Scientist: The target is a bacterial DegV family protein: MMNTKRRFALCIDNTDYEVSLIPRKVYEIVPDEEAAKDDFLRIIDESGEDYLYHISRFVLVEFPIEVERVLVAA

The starting minibinder is: NEEEEEELLESFIRFYNELKANPTVETAIEAFASLFGDELAEDLEEIKAVIGDEEEFVKIVLKMAKQLIEAVSSQ

A model of the two together, with the target as the first chain:
Amino acid sequence: MMNTKRRFALCIDNTDYEVSLIPRKVYEIVPDEEAAKDDFLRIIDESGEDYLYHISRFVLVEFPIEVERVLVAA
Amino acid sequence: NEEEEEELLESFIRFYNELKANPTVETAIEAFASLFGDELAEDLEEIKAVIGDEEEFVKIVLKMAKQLIEAVSSQ
């Protein structure tokens, strides 16, 4: 339950992934408990597909449900 | 609902314009707390602590606001 309120990650470091991640952009997190055990987040990146990135590249953010709805639908 | 989305859009645009006109950490945090409540304000404080650079922090908040405007507008 710990991260159910923080469904988004703000990218602060895109080193080595400059095509896939844009700094200062918020990305949707796909829950992945196995990845979390190793400090990875499953992120829907610029390709539109989900990949694993180390959590140190992001700051987790949360939004009210009406804002989350808009971000996911876009 | 469409009424809720229109209100969100107006709020996001107002925030974006206000922060762009007065681009300070204080403006960013106060306006987001007023709009989204204390939970997002705490997230912004975390971002500020990690980034450390106030100018970069303001740019992050401005880009976040723009991303939100674009998301609502695409509905």
């Amino acid at each position: 339950m710990m991260n159910t309120k923080r469904r988004f990650a703000l990218c602060i470091d895109n080193t080595d992934y400059e095509v896939s991640l844009i700094p200062r952009k918020v990305y949707e997190i796909v829950p992945d408990e196995e990845a979390a055990k190793d400090d990875f987040l499953r992120i829907i990146d610029e390709s539109g597909e989900d990949y694993l990135y180390h959590i140190s590249r992001f700051v987790l953010v949360e939004f009210p449900i009406e804002v989350e709805r808009v971000l996911v639908a876009a | 609902n469409e009424e809720e989305e229109e209100e969100l859009l107006e709020s996001f645009i107002r925030f974006y314009n206000e922060l762009k006109a007065n681009p300070t950490v204080e403006t960013a945090i106060e306006a987001f707390a007023s709009l989204f409540g204390d939970e997002l304000a705490e997230d912004l404080e975390e971002i500020k602590a990690v980034i450390g650079d106030e100018e970069e922090f303001v740019k992050i908040v401005l880009k976040m606001a723009k991303q939100l405007i674009e998301a609502v507008s695409s509905q």

Every structure and every effect on binding discussed here comes from computation, with nothing measured experimentally.

What does p.Phe12Val do to the binder?

Colleague: It is predicted to be harmless, with no clear gain, so the starting design remains the baseline. Phe12, in helix 1, rests against target Val67. The smaller valine loses that contact, but binder Leu8 and Leu68 now reach the same target residue, which may compensate.

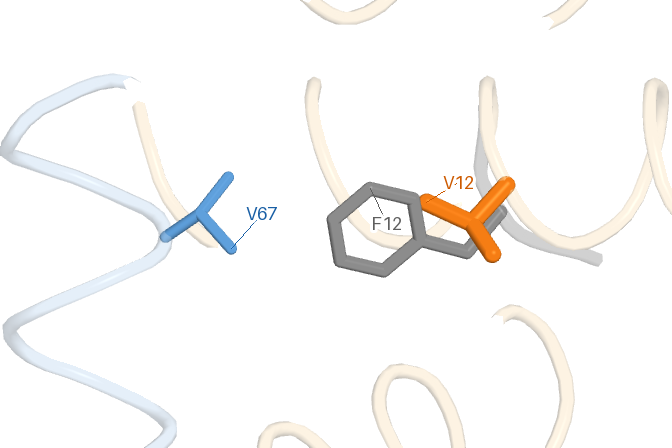
The p.Phe12Val site is shown with target Val67, with the old side chain gray, the new one orange and the target residue blue. Throughout, dashed lines are the polar contacts of just the one model drawn; some don't hold up in repeat predictions, and the text doesn't count them.

Scientist: What about p.Lys63Ser, in helix 4?

Colleague: This is predicted to improve binding greatly, and it joins the baseline. Lysine lies against target Arg24 and hydrogen-bonds to the backbone of target Pro23. Serine still touches Arg24 and bonds to that residue's backbone instead. Binder Met64 also gains contact with target Leu10, and binder Gln67 with target Lys25. A short, neutral side chain plausibly lets the helix settle closer while removing a positive charge beside the arginine.

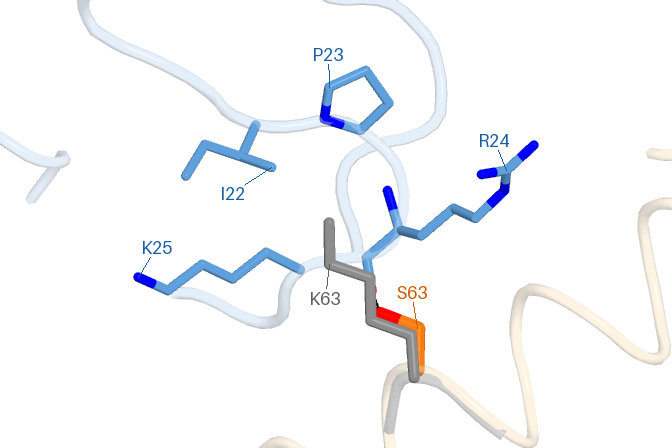
The p.Lys63Ser site is shown with target Ile22, Pro23, Arg24 and Lys25.

Scientist: How does p.Asp43Glu + p.Gln67Tyr fare?

Colleague: The pair is predicted to be very harmful. In the baseline, Asp43 in helix 3 touches target Val61 and hydrogen-bonds to the backbone of target Glu62. Gln67 in helix 4 lies along target Lys25 and Val26, bonding to the latter's backbone. Larger side chains might disrupt these bonds, but the variant has no reliable placement, and neither substitution can be blamed alone.

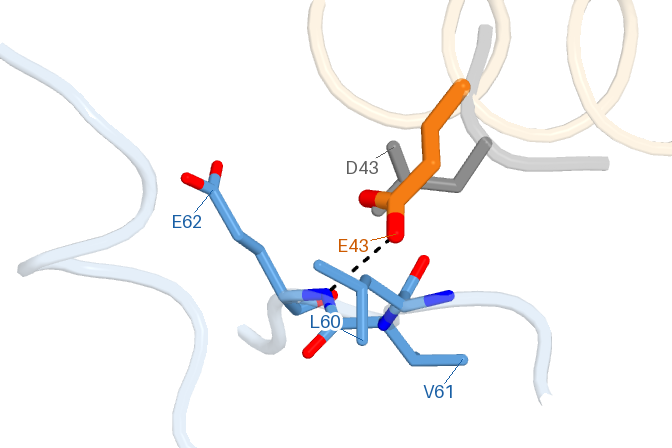
The p.Asp43Glu substitution appears beside target Leu60, Val61 and Glu62.

Scientist: And p.Glu5Leu, in helix 1?

Colleague: It is predicted to be helpful, and the baseline now carries Leu5 with Ser63. The glutamate has no lasting contact with the target, while leucine just grazes target Val70. A nonpolar side chain may suit this hydrophobic edge better, though such a light touch explains little.

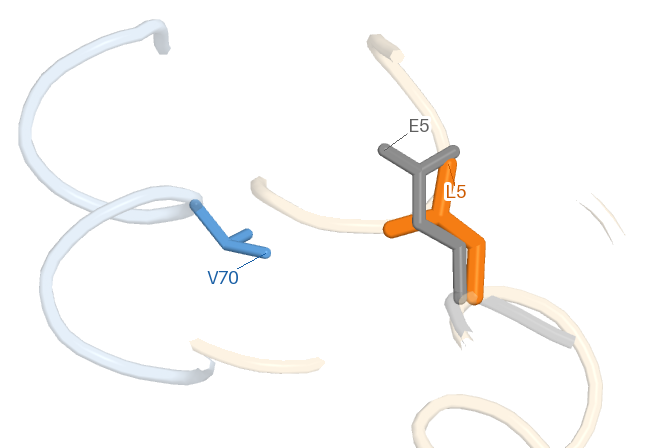
The p.Glu5Leu substitution is drawn with target Val70.

Scientist: What happens with p.Leu8Val + p.Glu56Met?

Colleague: Together they are predicted to impair binding severely. Leu8 in helix 1 normally leans on target Glu66, and Glu56 in helix 4 forms a salt bridge with target Arg24. Valine has less reach, and methionine has no charge to pair with arginine. Either could matter, but the modelled complex is too uncertain to show what replaces those contacts.

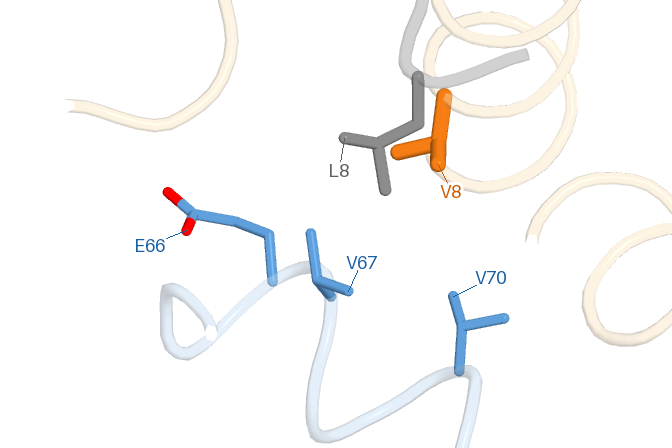
The p.Leu8Val site is shown with target Glu66, Val67 and Val70.

Scientist: What does the round with p.Phe36Val + p.Gln67Tyr give?

Colleague: It is predicted to be strongly harmful, and no dependable bound arrangement emerges. Phe36 in helix 2 covers target Pro64 and Val67, a nonpolar patch that valine may be too small to span. Tyrosine also replaces the binder amide that bonds to the backbone of target Val26. The two effects cannot be separated here.

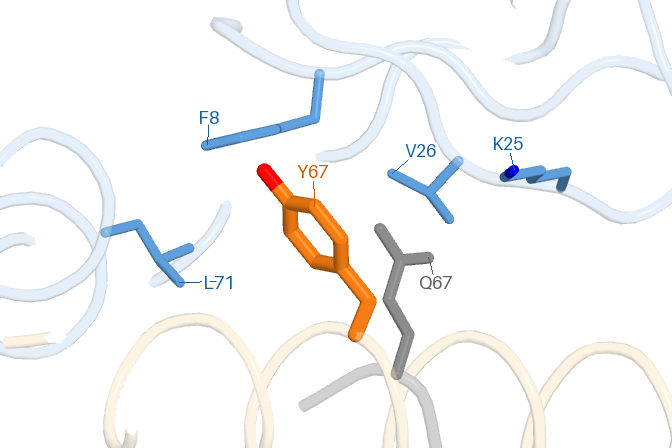
The p.Gln67Tyr substitution appears with target Phe8, Lys25, Val26 and Leu71.

Scientist: And p.Gln67Tyr + p.Val72Trp, both in helix 4?

Colleague: This combination is predicted to impair binding greatly, and the binder's position is unresolved. Binder Val72 sits against target Val70, where tryptophan may be too bulky. All three variants containing Tyr67 fare badly, which casts suspicion on the tyrosine, although none of them isolates it.

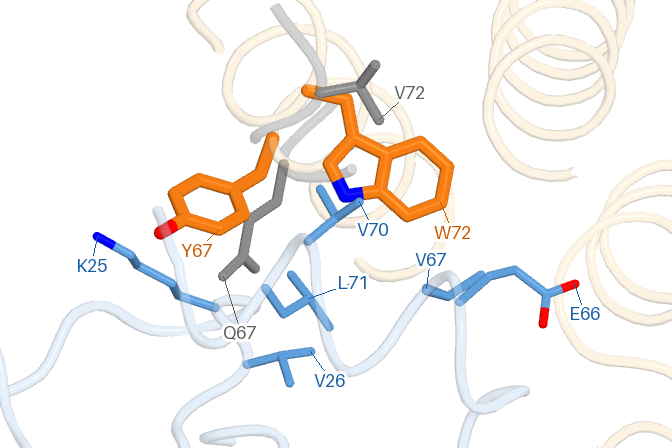
The p.Gln67Tyr + p.Val72Trp variant is laid onto the earlier design's pose, beside target Lys25, Val26, Val70 and Leu71.

Scientist: How about p.Ile47Thr, in helix 3?

Colleague: That is predicted to be harmless, roughly matching the baseline, which keeps Ile47. Isoleucine touches target Leu10 and Val59, whereas the smaller, more polar threonine reaches only Val59. Binder Asp43 also loses its backbone bond to target Glu62, and binder Glu46 its contact with target Val59. The contacts do not explain why these losses cost so little.

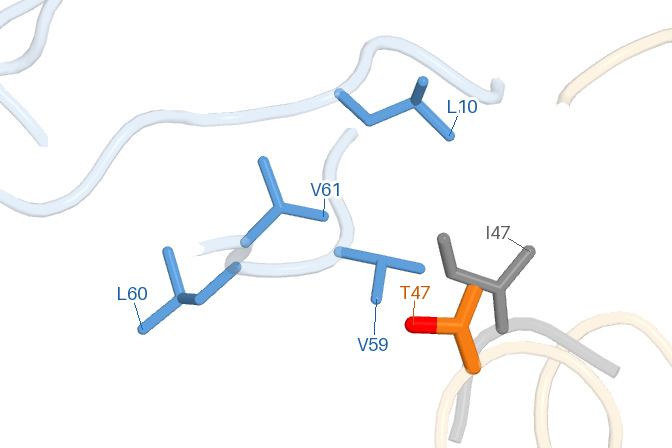
The p.Ile47Thr site is shown with target Leu10, Val59, Leu60 and Val61.

Scientist: In the same helix, what does p.Glu46Lys + p.Val50Ala do?

Colleague: It is predicted to impair binding. Binder Glu46 forms a salt bridge with target Arg6, and both original residues press against target Val59. Lysine loses the bridge, and both new side chains only brush that valine. The charge reversal, the thinner packing or both could be responsible.

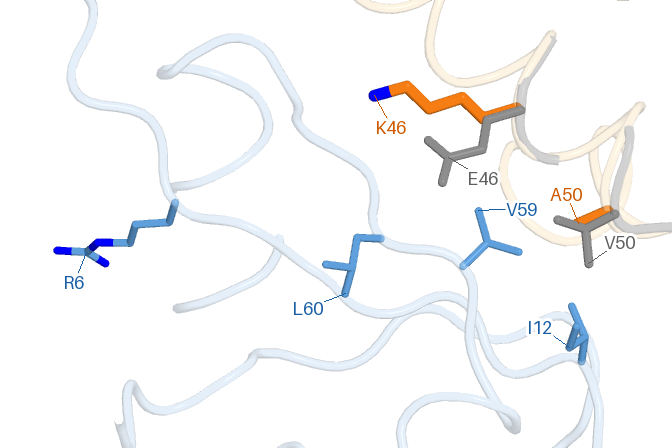
The p.Glu46Lys + p.Val50Ala pair is drawn with target Arg6, Ile12, Val59 and Leu60.

Scientist: What is the effect of p.Glu56Asp?

Colleague: It is predicted to be very harmful. Both acids form a salt bridge from helix 4 to target Arg24, so the contacts give no clear reason. Aspartate is one methylene shorter, and perhaps it holds the bridge only with less favorable geometry.

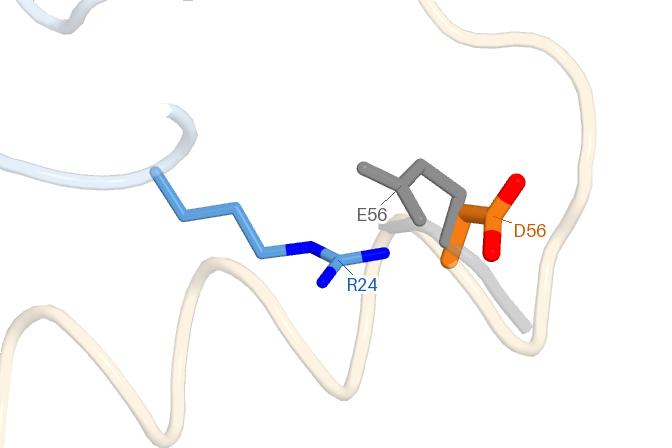
The p.Glu56Asp substitution appears beside target Arg24.

Scientist: And p.Gln67Trp on its own?

Colleague: This is predicted to impair binding sharply. Tryptophan fits against target Phe8, Val26, Phe63 and Leu71, but gives up glutamine's bond to the Val26 backbone and its contact with target Lys25. Elsewhere, binder Leu5, Val50 and Leu68 gain packing, while binder Leu8 leaves target Glu66 and binder Lys59 leaves target Arg24. The added hydrophobic contact apparently cannot make up for the lost bond and the altered fit.

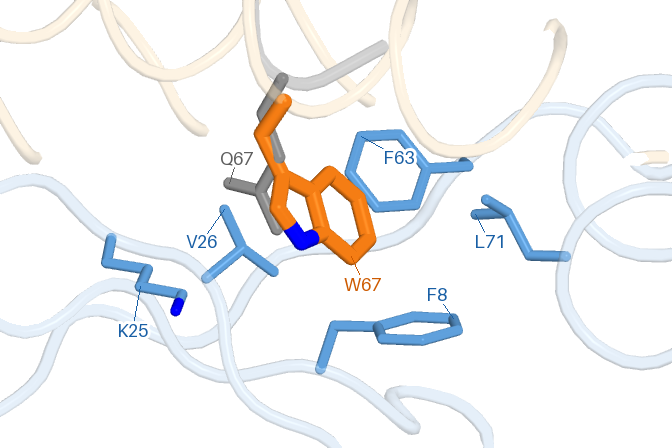
The p.Gln67Trp site is shown with target Phe8, Lys25, Val26, Phe63 and Leu71.

Scientist: What comes of p.Asp43Lys + p.Ile47Trp?

Colleague: These are predicted to be highly harmful together. In the current baseline, Asp43 pairs with target Arg6, touches target Val61 and bonds to the backbone of target Glu62, despite lying near that residue's negative charge. Lysine keeps none of this. Trp47 retains isoleucine's partners and adds target Val61 and a backbone bond to target Leu60, yet binder Glu46, Ile51 and Met64 each lose packing. The missing aspartate, crowding by the ring or both may be the cause.

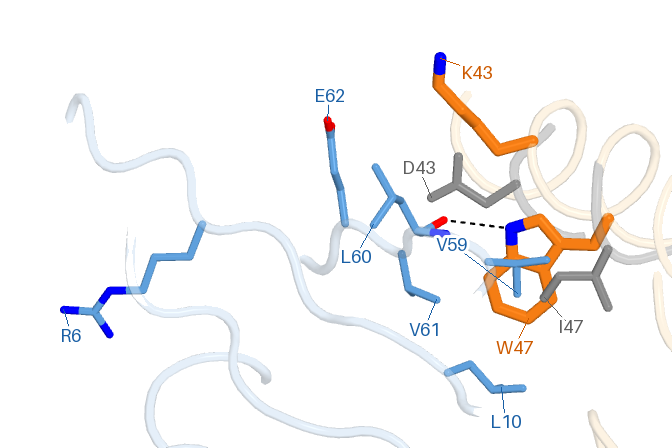
The p.Asp43Lys + p.Ile47Trp pair appears with target Arg6, Leu10, Val59, Leu60, Val61 and Glu62.

Scientist: How does p.Met64Val + p.Gln67Lys compare with the baseline?

Colleague: It is predicted to impair binding severely, with no trustworthy model of the complex. Met64 in helix 4 spans target Leu10 and Val26, which a short, branched valine may not manage. Lysine at binder position 67 would put a positive charge near target Lys25. Their separate contributions are unknown.

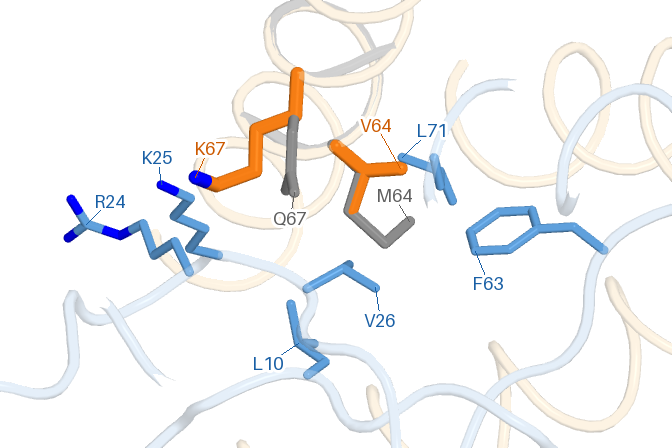
The p.Met64Val + p.Gln67Lys variant is overlaid on the earlier design's pose, with target Leu10, Arg24, Lys25 and Val26.

Scientist: And p.Met64Glu alone?

Colleague: That substitution is predicted to be very harmful. The variant cannot be placed with confidence, but methionine's partners, target Leu10 and Val26, are both hydrophobic. Burying a carboxylate against them would probably cost its favorable interactions with water and offer little in return.

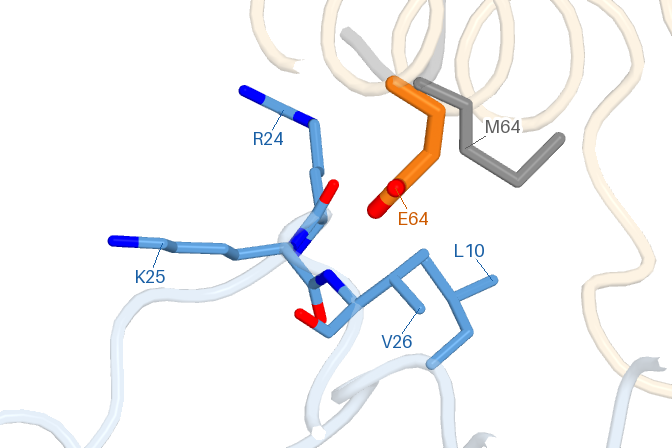
The p.Met64Glu variant is superimposed on the earlier design's pose, beside target Leu10, Arg24, Lys25 and Val26.

Scientist: What about p.Ser63Gln?

Colleague: It is predicted to impair binding greatly. Glutamine still touches target Arg24 but loses serine's bond to its backbone, and binder Met64 slips off target Leu10. With both lysine and glutamine well behind serine, removing the charge seems insufficient, and small size probably matters here.

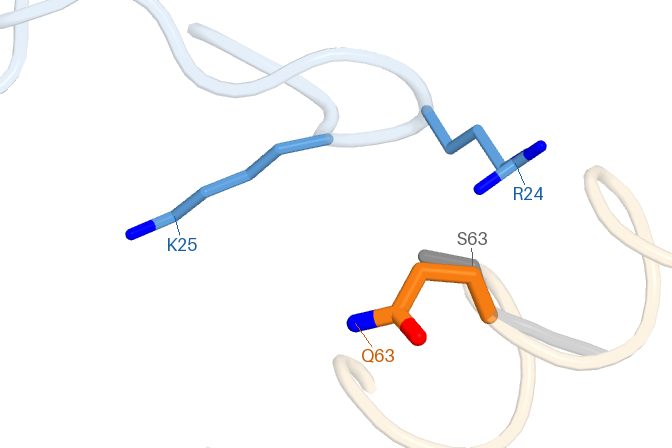
The p.Ser63Gln substitution is drawn with target Arg24 and Lys25.

Scientist: How does p.Gln67Glu turn out?

Colleague: It is predicted to be strongly harmful. Glutamate keeps the contact with target Lys25 and a hydrogen bond to the backbone of target Val26, but no longer nestles against that valine. Binder Phe12 also loses target Val67, and binder Val50 loses target Val59. Since the shape barely changes, this partly nonpolar site seems to prefer a neutral amide.

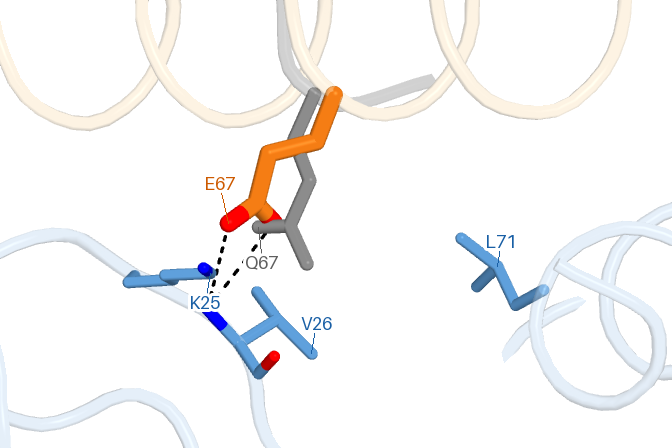
The p.Gln67Glu site is shown with target Lys25, Val26 and Leu71.

Scientist: What does p.Lys59Tyr + p.Ile60Glu do in helix 4?

Colleague: The pair is predicted to impair binding heavily, leaving no clear way for the chains to meet. Binder Lys59 lies against target Arg24 despite their like charges, and binder Ile60 contacts target Leu10 and Arg24. Placing an acid against the leucine is a plausible cost, but the tyrosine may contribute too.

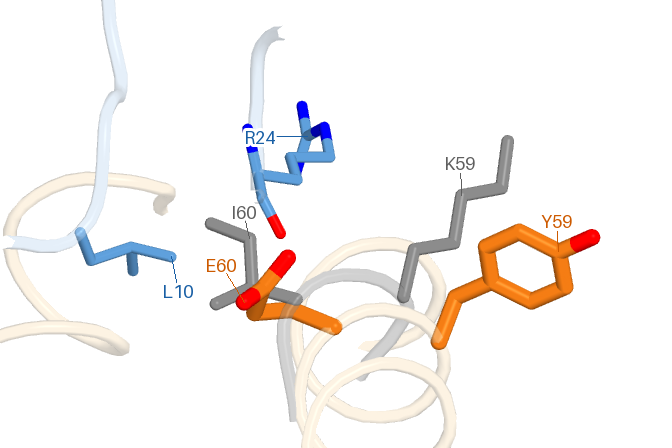
The p.Lys59Tyr + p.Ile60Glu pair appears beside target Leu10 and Arg24.

Scientist: And the round with p.Leu19Val + p.Ile51Val?

Colleague: It is predicted to improve binding, and both substitutions enter the baseline. Position 19, in helix 1, makes no persistent target contact with either side chain. In helix 3, Ile51 rests on target Ile12, which valine only skims. The contacts do not account for the gain, and neither substitution can take the credit alone.

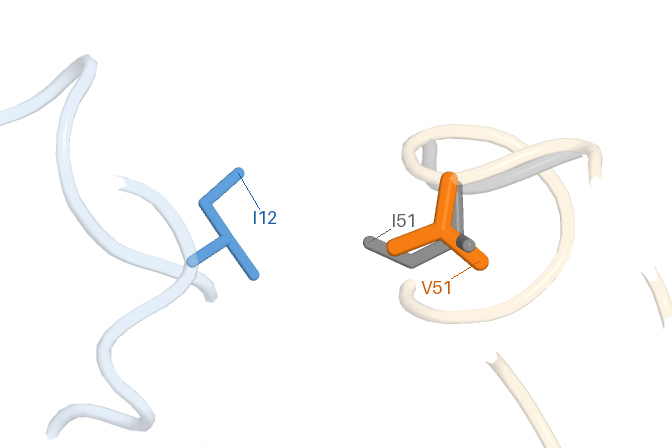
The p.Ile51Val substitution is drawn with target Ile12.

Scientist: Which design comes out best overall?

Colleague: The one carrying p.Glu5Leu + p.Leu19Val + p.Ile51Val + p.Lys63Ser. This set is predicted to improve binding greatly over the start, and its interface is modelled with confidence. Its sequence is: NEEELEELLESFIRFYNEVKANPTVETAIEAFASLFGDELAEDLEEIKAVVGDEEEFVKIVLSMAKQLIEAVSSQ

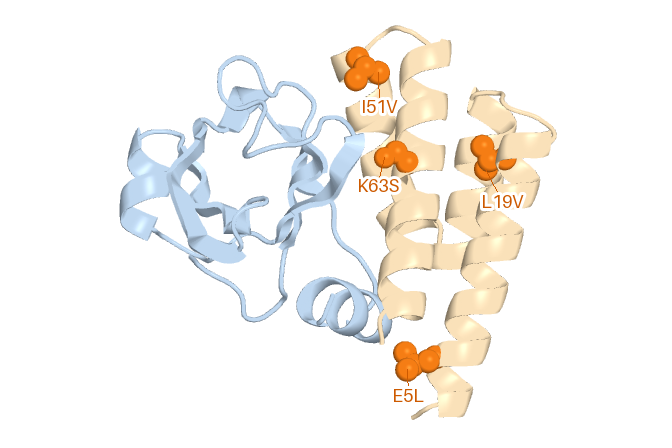
The whole final complex shows the target in pale blue and the binder in pale orange, with side chains that differ from the start as orange spheres.

Scientist: So what does this target want from a binder?

Colleague: The predictions favor a closely fitted helix 4 along target Arg24 to Val26. On the binder, that means a small serine at 63 and a neutral glutamine at 67 for backbone hydrogen bonds, glutamate at 56 to pair with the arginine, and nonpolar Ile60 and Met64 over target Leu10.

In helix 3, they favor keeping Asp43 for the backbone of target Glu62, with Glu46 and Val50 against target Val59, though that evidence comes from paired substitutions. Hydrophobic binder residues cover much of the rest: Phe32, Phe36 and Leu40 surround target Phe63, while Leu68, Ala71 and Val72 meet the patch at target Val70 and Leu71. Leucine is preferred to glutamate at binder position 5, valines at 19 and 51 are favored together, and positions 12 and 47 each tolerate a smaller residue.

The predictions argue against longer side chains at binder position 63, a shorter acid at 56, negative charge at 64 or 67, and a bulky aromatic at 67, even one that adds contacts.